Student: The target is the small ribosomal subunit protein bS20 from Gemmatimonadota bacterium, possibly a single domain of it.
Target sequence: MPKMKSAKKSLRKSYEQRDRNKHITSTMRSAIKQVREAADATGGQEALARAISVIDVSQKKGVIHKNTASRYKSRLTHFVRGLG
Starting nanobody, numbered sequentially along the chain: QVQLQESGGGLVQAGDSLRLSCAASGRTSSILYIGWFRQAPGKEREFVAGIHMRRPITHYADFVKGRFTISRDNVKNTVYLQMNSLKPEDTAVYYCAAILRGGRISDESSYAYWGQGTQVTVSS

The predicted pose of the binder on its target:
Amino acid sequence: MPKMKSAKKSLRKSYEQRDRNKHITSTMRSAIKQVREAADATGGQEALARAISVIDVSQKKGVIHKNTASRYKSRLTHFVRGLG
Amino acid sequence: QVQLQESGGGLVQAGDSLRLSCAASGRTSSILYIGWFRQAPGKEREFVAGIHMRRPITHYADFVKGRFTISRDNVKNTVYLQMNSLKPEDTAVYYCAAILRGGRISDESSYAYWGQGTQVTVSS
């Protein structure tokens, strides 16, 4: 029954991918929060640059769709412009 | 120099409402953001709510859950924290504090000026 070992390995990989996706999502949400908590435009621009990078990584890894990534970046950019 | 003075604290029963005031004086036009923090005995000081003085932007800690509302009166240079549905867990010294530039609104180190605090006590 060699396929029993292959199915168990496949299930473990699925759990590991889910854990990585949770980590990526948490990192992205934290970066977005830091933008929204910036008190002025200077700090906002710095946080925005980091958030854009994290969002782009999340899109590249398939955690979010490209349309979602674009929407997040647009909303955060407008927020930071409103600080200045 | 900026000076902040809290008022409106007191002893109330659970379910009651209370309004705190933070009166700012001195170079008030330099204030970017006013935040409220609270500290219960034996606990770290925590962000409660805050308001931007130049933009229509407010923030609330998650534990507020819509019970508190922050507002400002720019003529009086005063910020208000309306606290409704008070719980014993809300018992703390409440401080207002001001950011002049930079930082993050939930980070204590971003606040350059602090009031002396007003005690709020909520009995069951």
The structures and outcomes we discuss are all computed by a prediction model, not measured, and real binding may differ. In the first trial, the binder's Leu32, in CDR1, becomes Thr. Leu32 rests against the target's Ala39. Does Leu32 to Thr make this binder a better binder?

Tutor: No, it's predicted to be about the same, so the parent sequence keeps Leu32. Thr32 makes only light contact with the target's Ala39 and Asp40. Probably little is lost because Thr, though smaller, still fits at this spot.

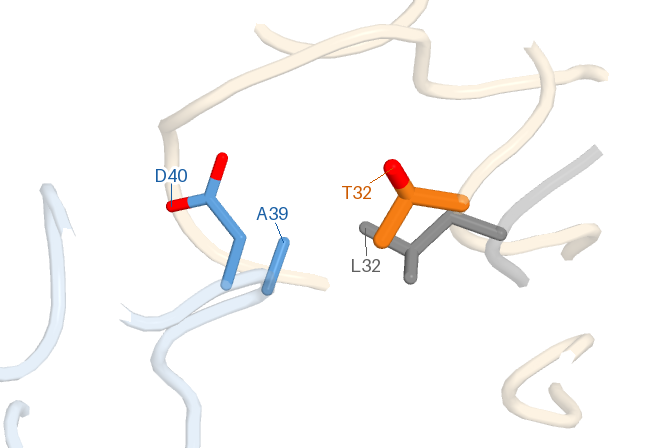
Leu32 to Thr, with the old side chain in gray, the new one in orange and the target's Ala39 and Asp40 in blue. Here and below, any dashes link polar atoms that lie close in one sampled model; the discussion ignores those that don't recur across predictions.

Student: Next is Ser106 to Asn, in CDR3. The binder's Ser106 hydrogen-bonds to the target's Glu37. Does the substitution reduce binding to the target?

Tutor: Yes, the model predicts a large reduction, and the parent sequence stays as it was. With Asn106 the model finds no arrangement it trusts, so there are no new contacts to compare. Asn can also form hydrogen bonds, so the contacts don't explain the result.

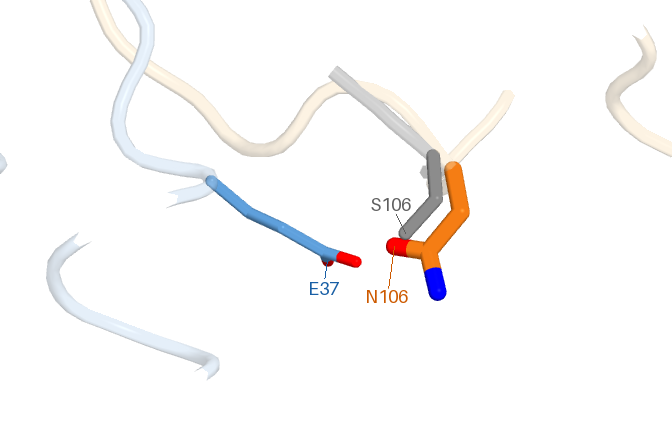
Ser106 to Asn, with the variant laid onto the earlier design's pose and the target's Glu37 drawn.

Student: The third trial combines Leu32 to Glu, Gly102 to Glu and Gly103 to Ile. Leu32 lies against the target's Ala39. In CDR3, the backbone of Gly102 hydrogen-bonds to Asp40, and Gly103 pairs backbone to backbone with Ala39. Should I expect these to boost binding?

Tutor: No, expect a steep decline, by prediction. The substitutions are dropped, and the model can't place the variant reliably on the target. One plausible reason is charge: two new Glu residues arrive close to the target's acidic Asp40. The trial can't separate that from the effect of Ile103.

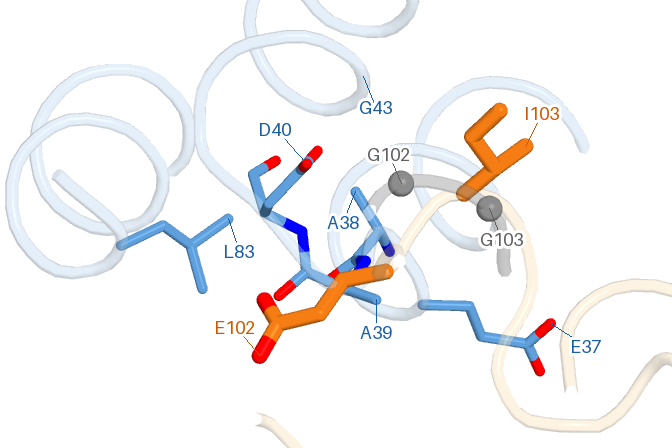
Gly103 to Ile and Gly102 to Glu, with the variant laid onto the earlier design's pose and the target's Glu37, Ala38, Ala39, Asp40, Gly43 and Leu83 drawn.

Student: Now His52 to Gly in CDR2, with Arg104 to Ser and Ile105 to Trp in CDR3. His52 only grazes the target's Ala39 and Leu83. Arg104 lies along Gln34. Ile105 pairs with the backbone of Glu37 and covers Glu37 and Ala39. I'd be much obliged if you could tell me whether this set improves the affinity of this binder for the target.

Tutor: No, affinity is predicted to drop, though less severely than in the last two trials. The parent sequence is unchanged. Again there is no dependable arrangement to read contacts from. Gly52 and Ser104 both shorten what the binder can reach with, which may contribute, but no single substitution can be blamed.

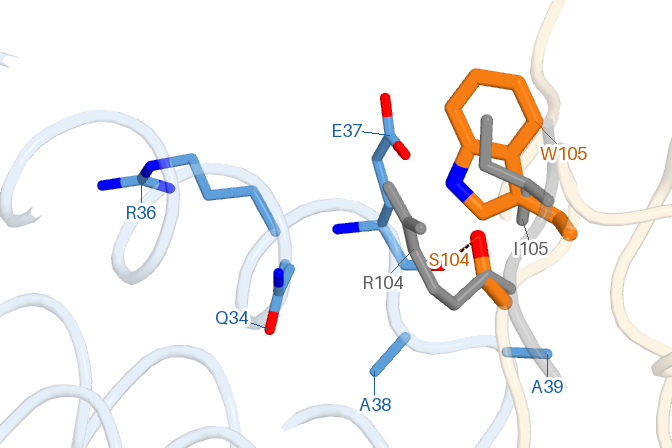
Ile105 to Trp and Arg104 to Ser, with the target's Gln34, Arg36, Glu37, Ala38 and Ala39 drawn.

Student: The fifth trial is Ile99 to Gly, in CDR3. Ile99 sits against the target's Ala39. Is the Ile99 to Gly variant a stronger binder than the parent sequence?

Tutor: No, it's predicted to be far weaker, and Ile99 stays. The model has no trustworthy placement for the variant. Glycine removes the whole greasy side chain and makes the loop more flexible, and either could be the cause.

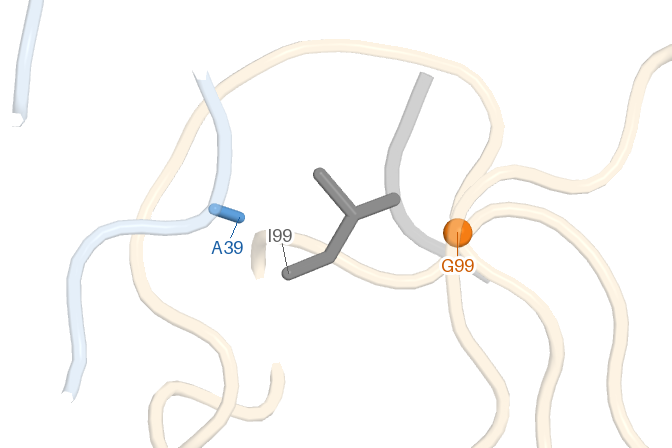
Ile99 to Gly, with the target's Ala39 drawn.

Student: Next come Leu32 to Ser, His52 to Asn and Ser106 to Tyr. In the parent sequence, Leu32 contacts the target's Ala39, His52 has only slight contact with Ala39 and Leu83, and Ser106 hydrogen-bonds to Glu37. Do these make this binder a better binder?

Tutor: Yes, the model predicts better binding, and all three are carried forward. Ser32 hydrogen-bonds to the target's Asp40 and lies against it. The side chain of Asn52 bonds to the backbone of Ala39, while Tyr106 trades the hydrogen bond to Glu37 for surface contact. Elsewhere, the binder's Tyr33 now meets Ala39, Ile57 meets Leu83 and Arg101 meets Thr42, but His59 loses its bond to the backbone of Arg36. The new polar contacts at 32 and 52 are a likely reason, though the trial doesn't isolate them.

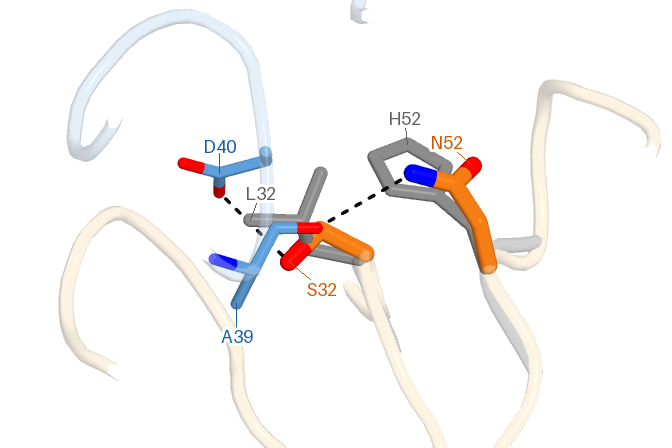
Leu32 to Ser and His52 to Asn, with the old binder laid onto the new pose and the target's Ala39 and Asp40 drawn.

Student: The seventh trial has Arg104 to Gln, Ile105 to Trp and Ala112 to Asn, all in CDR3. Arg104 lies along the target's Gln34. Ile105 pairs with the backbone of Glu37 and touches Ala39. Ala112 has no steady contact with the target. Does this set reduce binding to the target?

Tutor: No, it's predicted to increase it, and the three substitutions join the parent sequence. Gln104 bonds through its side chain to the backbone of the target's Gln34 and covers Gln34 and Glu37. Trp105 keeps the backbone pairing with Glu37, adds a side-chain bond to that residue's backbone, and spreads over Glu37 and Ala39. Asn112 still touches nothing steadily. Ile57 gives up Leu83 and Ile99 gives up Ala39. The broad Trp, able to both cover and hydrogen-bond, may help, but credit can't be divided among the three.

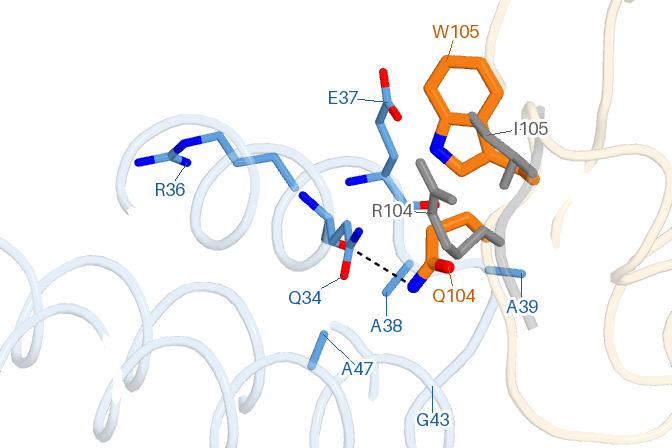
Arg104 to Gln and Ile105 to Trp, with the target's Gln34, Arg36, Glu37, Ala38, Ala39, Gly43 and Ala47 drawn.

Student: Now Ser32 to Leu, Gln104 to Arg and Trp105 to Pro. Those are the residues bonded to the target's Asp40, to the backbone of Gln34, and to Glu37. Should I expect a boost in binding?

Tutor: No, expect a large decline, according to the model. None of the three is kept, and the binder has no convincing position on the target. Leu32 and Arg104 were both in the starting design, so suspicion falls on Pro105: proline is rigid and poorly suited to backbone pairing. That remains an inference, since the three were tried together.

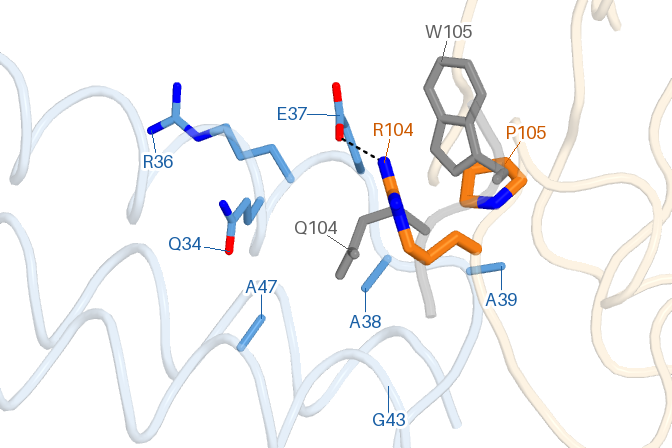
Trp105 to Pro and Gln104 to Arg, with the target's Gln34, Arg36, Glu37, Ala38, Ala39, Gly43 and Ala47 drawn.

Student: The next trial joins Ser32 to Asn, Arg55 to Asp and Gly103 to Arg. Ser32 bonds to the target's Asp40. Arg55, in CDR2, has slight contact with Gly82, Leu83 and Gly84. Gly103 pairs with the backbone of Ala39. I'd be much obliged if you could tell me whether they improve the affinity of this binder for the target.

Tutor: No, affinity is predicted to drop sharply, and the parent sequence stands. No reliable contacts come out of the model. Arg103 puts a long side chain where glycine had none, right at a backbone contact, so crowding is a fair guess. The other two substitutions may also matter.

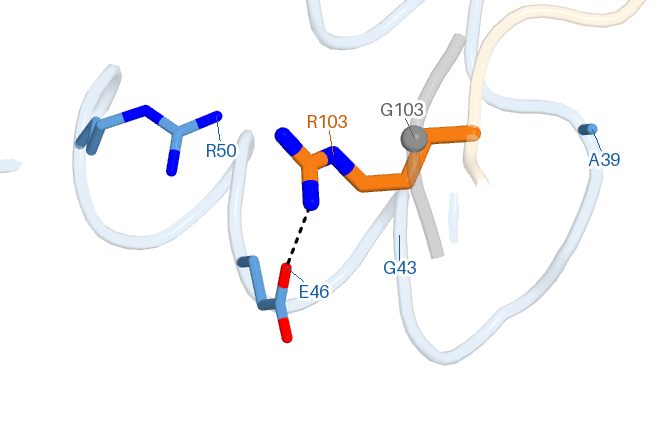
Gly103 to Arg, with the target's Ala39, Gly43, Glu46 and Arg50 drawn.

Student: The tenth trial is Tyr33 to Ser, Ile99 to Thr and Gln104 to Asn. Tyr33, in CDR1, lies against the target's Ala39. Ile99 lightly touches Ala39 and Asp40. Gln104 bonds to the backbone of Gln34 and covers Gln34 and Glu37. Is this variant a stronger binder than the parent sequence?

Tutor: No, it's predicted to be weaker, so nothing is carried forward. Here the contacts can be read. Ser33 bonds to the backbone of the target's Ala39, and Thr99 keeps only a faint touch on Asp40. Asn104 bonds to Glu37 and lies against it, but loses Gln34. Trp105 shifts its side-chain bond from the backbone of Glu37 to that of Ala38, which it also covers, and Ile57 reaches Leu83. Asn is shorter than Gln, which may be why Gln34 is lost; how much that costs is unclear.

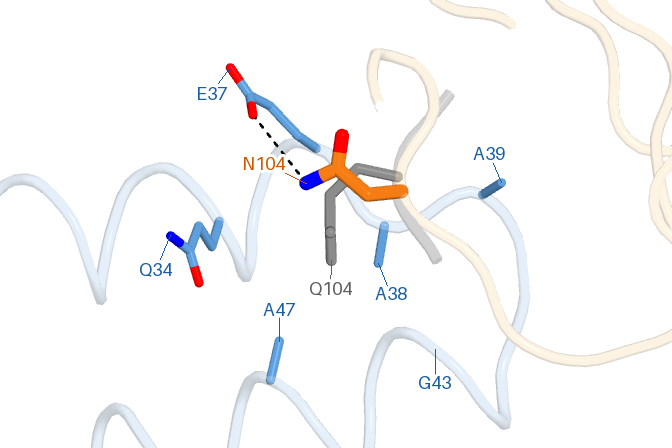
Gln104 to Asn, with the target's Gln34, Glu37, Ala38, Ala39, Gly43 and Ala47 drawn.

Student: What about Gln104 to Leu alone? Gln104 bonds to the backbone of the target's Gln34 and covers Gln34 and Glu37. Does Gln104 to Leu make this binder a better binder?

Tutor: No, a much worse one, by prediction, and Gln104 stays. Leu104 still lies against the target's Glu37 but loses both contacts with Gln34, while Tyr106 gains a hydrogen bond to Glu37. Leu is close to Gln in size but can't hydrogen-bond through its side chain, so lost polarity is the likely reason.

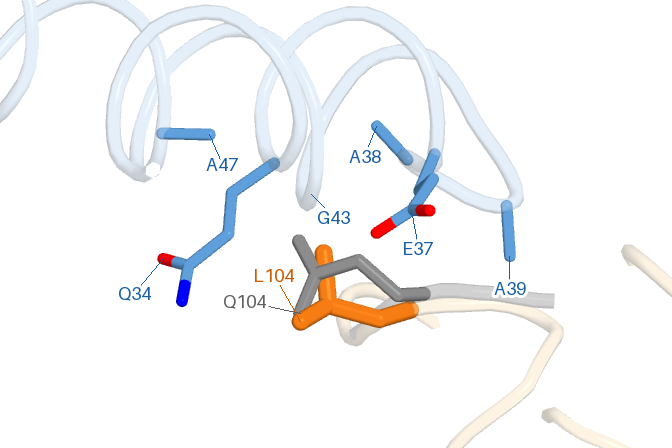
Gln104 to Leu, with the target's Gln34, Glu37, Ala38, Ala39, Gly43 and Ala47 drawn.

Student: Next are Leu100 to Ile, Gly103 to Asn and Tyr106 to Phe, all in CDR3. Leu100 has a faint contact with the target's Asp40, Gly103 pairs with the backbone of Ala39, and Tyr106 just reaches Glu37. Does this set reduce binding to the target?

Tutor: Yes, the predicted reduction is large, and the parent sequence is unchanged. The model can't settle how the variant would sit. Asn103 adds a side chain at a glycine that works through its backbone, which may be the main problem, but the trial doesn't prove it.

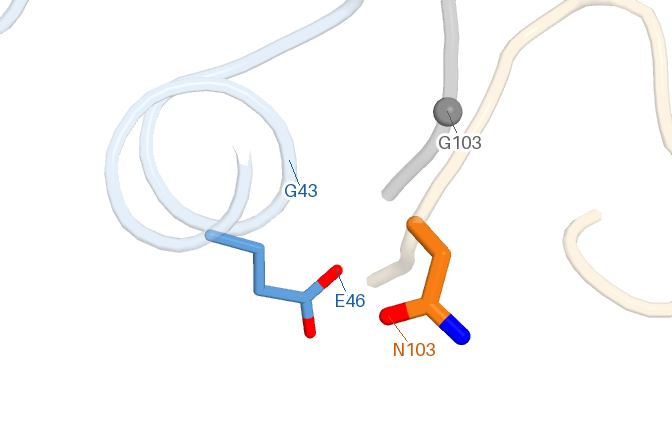
Gly103 to Asn, with the target's Gly43 and Glu46 drawn.

Student: Now Tyr33 to Thr, Arg55 to Phe and Gly102 to Asp. Tyr33 lies against the target's Ala39, Arg55 skims Gly82, Leu83 and Gly84, and the backbone of Gly102 bonds to Asp40. Should I expect these to boost binding?

Tutor: No, expect a large decline in the predictions. All three are dropped, and no contacts can be trusted. Asp102 would bring a negative charge up to the target's own Asp40, so repulsion is a reasonable inference, with the other two substitutions still possible causes.

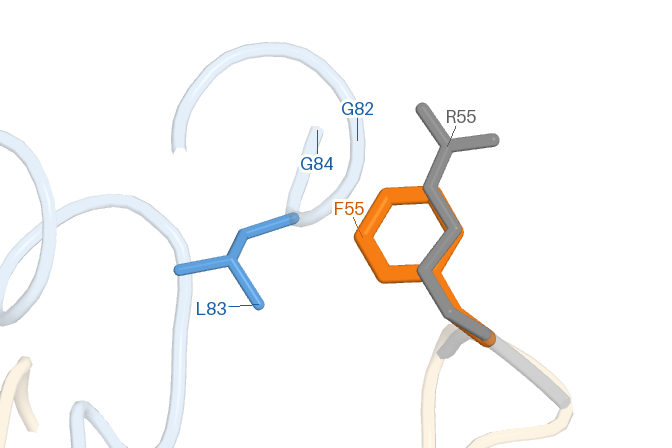
Arg55 to Phe, with the variant laid onto the earlier design's pose and the target's Gly82, Leu83 and Gly84 drawn.

Student: The next trial is Leu100 to Phe alone. Leu100 has only a marginal contact with the target's Asp40. I'd be much obliged if you could tell me whether it improves the affinity of this binder for the target.

Tutor: No, predicted affinity is steady, and the parent sequence keeps Leu100. Phe100 has the same marginal contact with Asp40, while Ile57 now meets the target's Leu83. The side chain at 100 seems to do little at the interface, so its size may matter little.

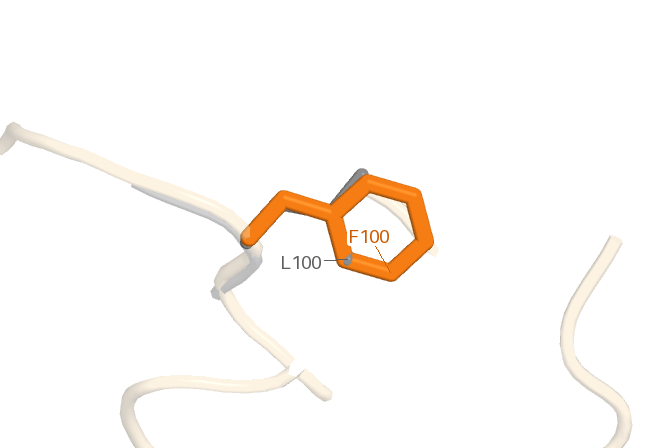
Leu100 to Phe, with no target residue close enough to be drawn.

Student: Then Tyr106 to Ser alone. Tyr106 has slight contact with the target's Glu37. Is the Tyr106 to Ser variant a stronger binder than the parent sequence?

Tutor: Yes, it's predicted to be stronger, and Ser106 is carried forward, restoring the starting residue. Ser106 hydrogen-bonds to the target's Glu37. A small polar side chain probably suits this acidic residue better than a bulky ring, though the earlier failure of Asn106 shows that polarity alone isn't enough.

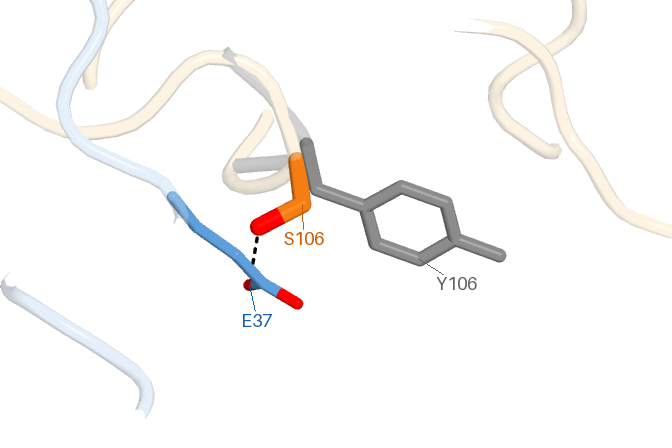
Tyr106 to Ser, with the target's Glu37 drawn.

Student: Now Ser32 to Gly, Leu100 to Ala and Ser106 to Pro. Ser32 bonds to the target's Asp40, Leu100 barely reaches Asp40, and Ser106 bonds to Glu37. Do these make this binder a better binder?

Tutor: No, a far worse one, the model predicts, and the parent sequence stays. The variant has no believable placement. Gly32 and Pro106 both lack the polar side chains that bonded to Asp40 and Glu37, a likely part of the loss, though the three can't be separated.

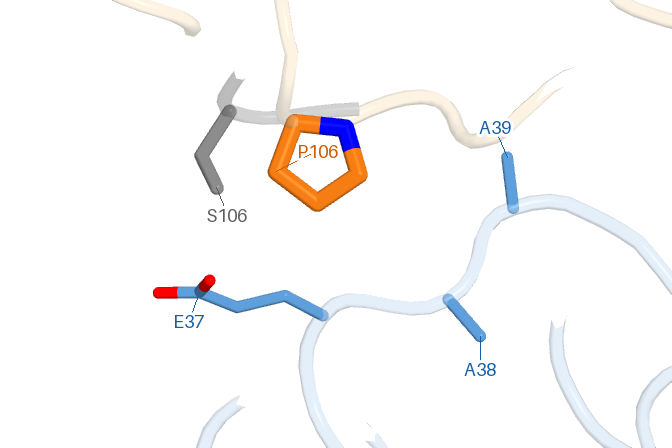
Ser106 to Pro, with the target's Glu37, Ala38 and Ala39 drawn.

Student: Next, Leu100 to Tyr, Arg101 to Trp and Gly103 to Asn. Leu100 has little contact with the target's Asp40, Arg101 lies against Thr42, and Gly103 pairs with the backbone of Ala39. Does this set reduce binding to the target?

Tutor: Yes, by a large margin in the predictions, and none of it is kept. The model again offers no firm arrangement. Three larger or bulkier side chains enter one short stretch of loop, so crowding may be to blame, but which one matters most is unknown.

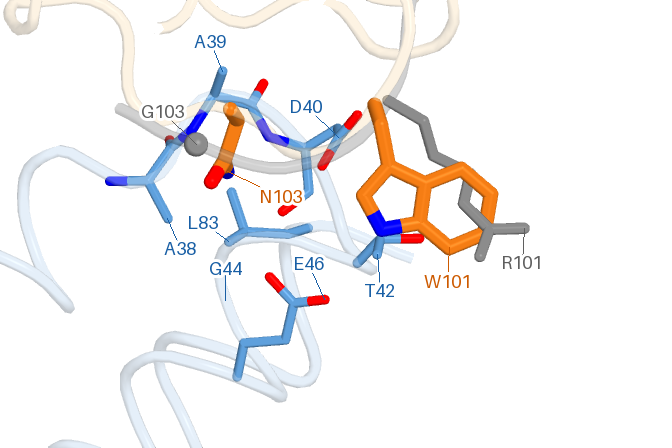
Arg101 to Trp and Gly103 to Asn, with the variant laid onto the earlier design's pose and the target's Ala38, Ala39, Asp40, Thr42, Gly44, Glu46 and Leu83 drawn.

Student: Now Trp105 to Asp alone. Trp105 pairs with the backbone of the target's Glu37, adds a side-chain bond to that backbone, and covers Glu37 and Ala39. Should I expect a boost in binding?

Tutor: No, expect a steep decline, by prediction, and Trp105 stays. No contacts survive that the model is sure of. Asp gives up the broad aromatic surface and sets a negative charge beside the target's Glu37, which probably repels it.

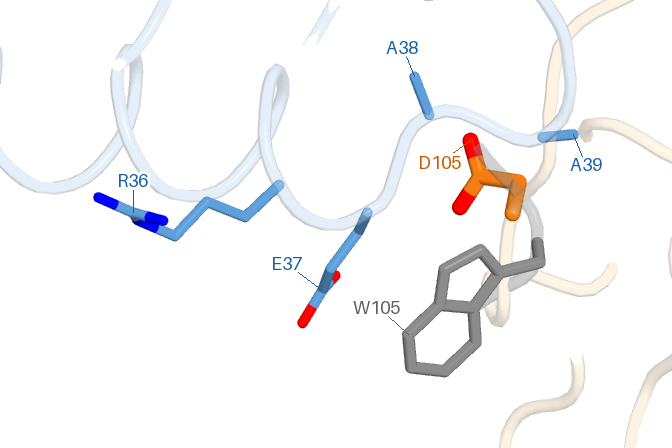
Trp105 to Asp, with the variant laid onto the earlier design's pose and the target's Arg36, Glu37, Ala38 and Ala39 drawn.

Student: And Asn52 to Leu alone? The side chain of Asn52 bonds to the backbone of the target's Ala39. I'd be much obliged if you could tell me whether it improves the affinity of this binder for the target.

Tutor: No, affinity is predicted to drop, though not drastically, and Asn52 stays. Leu52 only brushes the target's Ala39 and Leu83, while Ile99 settles against Ala39. Leu can't replace the lost hydrogen bond, which is the likely reason.

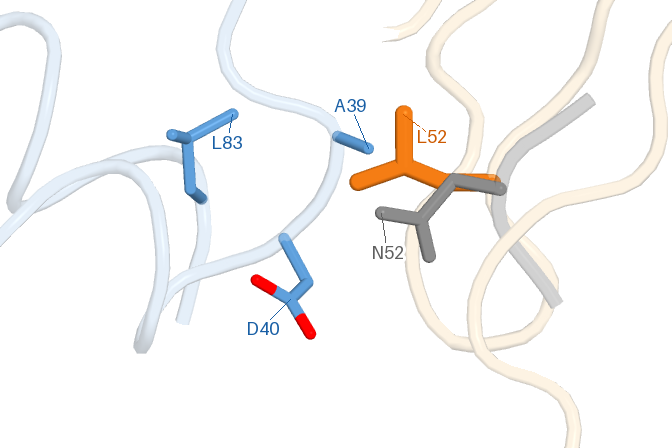
Asn52 to Leu, with the target's Ala39, Asp40 and Leu83 drawn.

Student: Which sequence is the overall best, then?

Tutor: It's the one reached with Tyr106 to Ser, predicted to bind far better than the starting design. It differs from the start by Ser32, Asn52, Gln104, Trp105 and Asn112.
Final sequence: QVQLQESGGGLVQAGDSLRLSCAASGRTSSISYIGWFRQAPGKEREFVAGINMRRPITHYADFVKGRFTISRDNVKNTVYLQMNSLKPEDTAVYYCAAILRGGQWSDESSYNYWGQGTQVTVSS

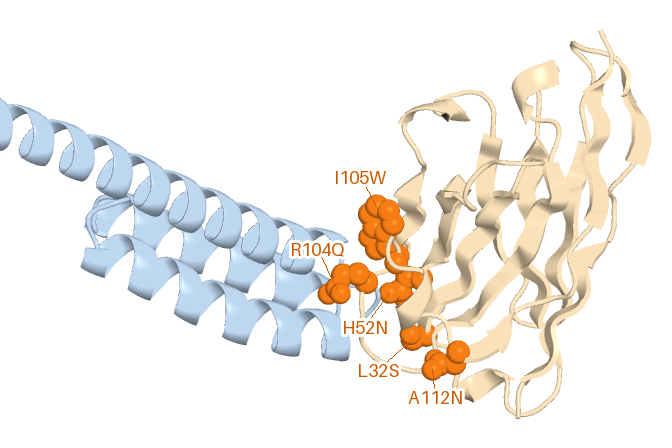
The whole final complex, with the target in pale blue, the binder in pale orange and the side chains that differ from the start as orange spheres.

Student: What does this target want from a binder?

Tutor: The predictions favor a CDR3 that runs along the target's Gln34 to Asp40, with CDR1 and CDR2 supporting it around Ala39, Asp40 and Leu83. Position 105 favors a broad aromatic that can also hydrogen-bond: Trp serves well, and Asp alone is very damaging. Position 104 favors a side chain with Gln's length and polarity, since Leu alone fails badly. Position 106 favors small, polar Ser over Tyr, and Asn failed there in the starting design.

Keep glycine at 102 and 103, where the backbone makes the contact. Every replacement tried there came with a large predicted loss, though always alongside other substitutions. At 52, Asn is favored over Leu for its bond to the backbone of Ala39. At 32, a small polar residue looks suitable: Thr matched Leu, and Ser arrived in a successful group. Ile99 shouldn't become glycine, while position 100 accepts Leu or Phe. Tyr33 and Arg101 are best left alone, on weaker evidence, and the value of Asn112 is unknown.

Above all, avoid adding negative charge near the target's Glu37 and Asp40. The evidence is clearest at 105, and only suggestive at 32 and 102.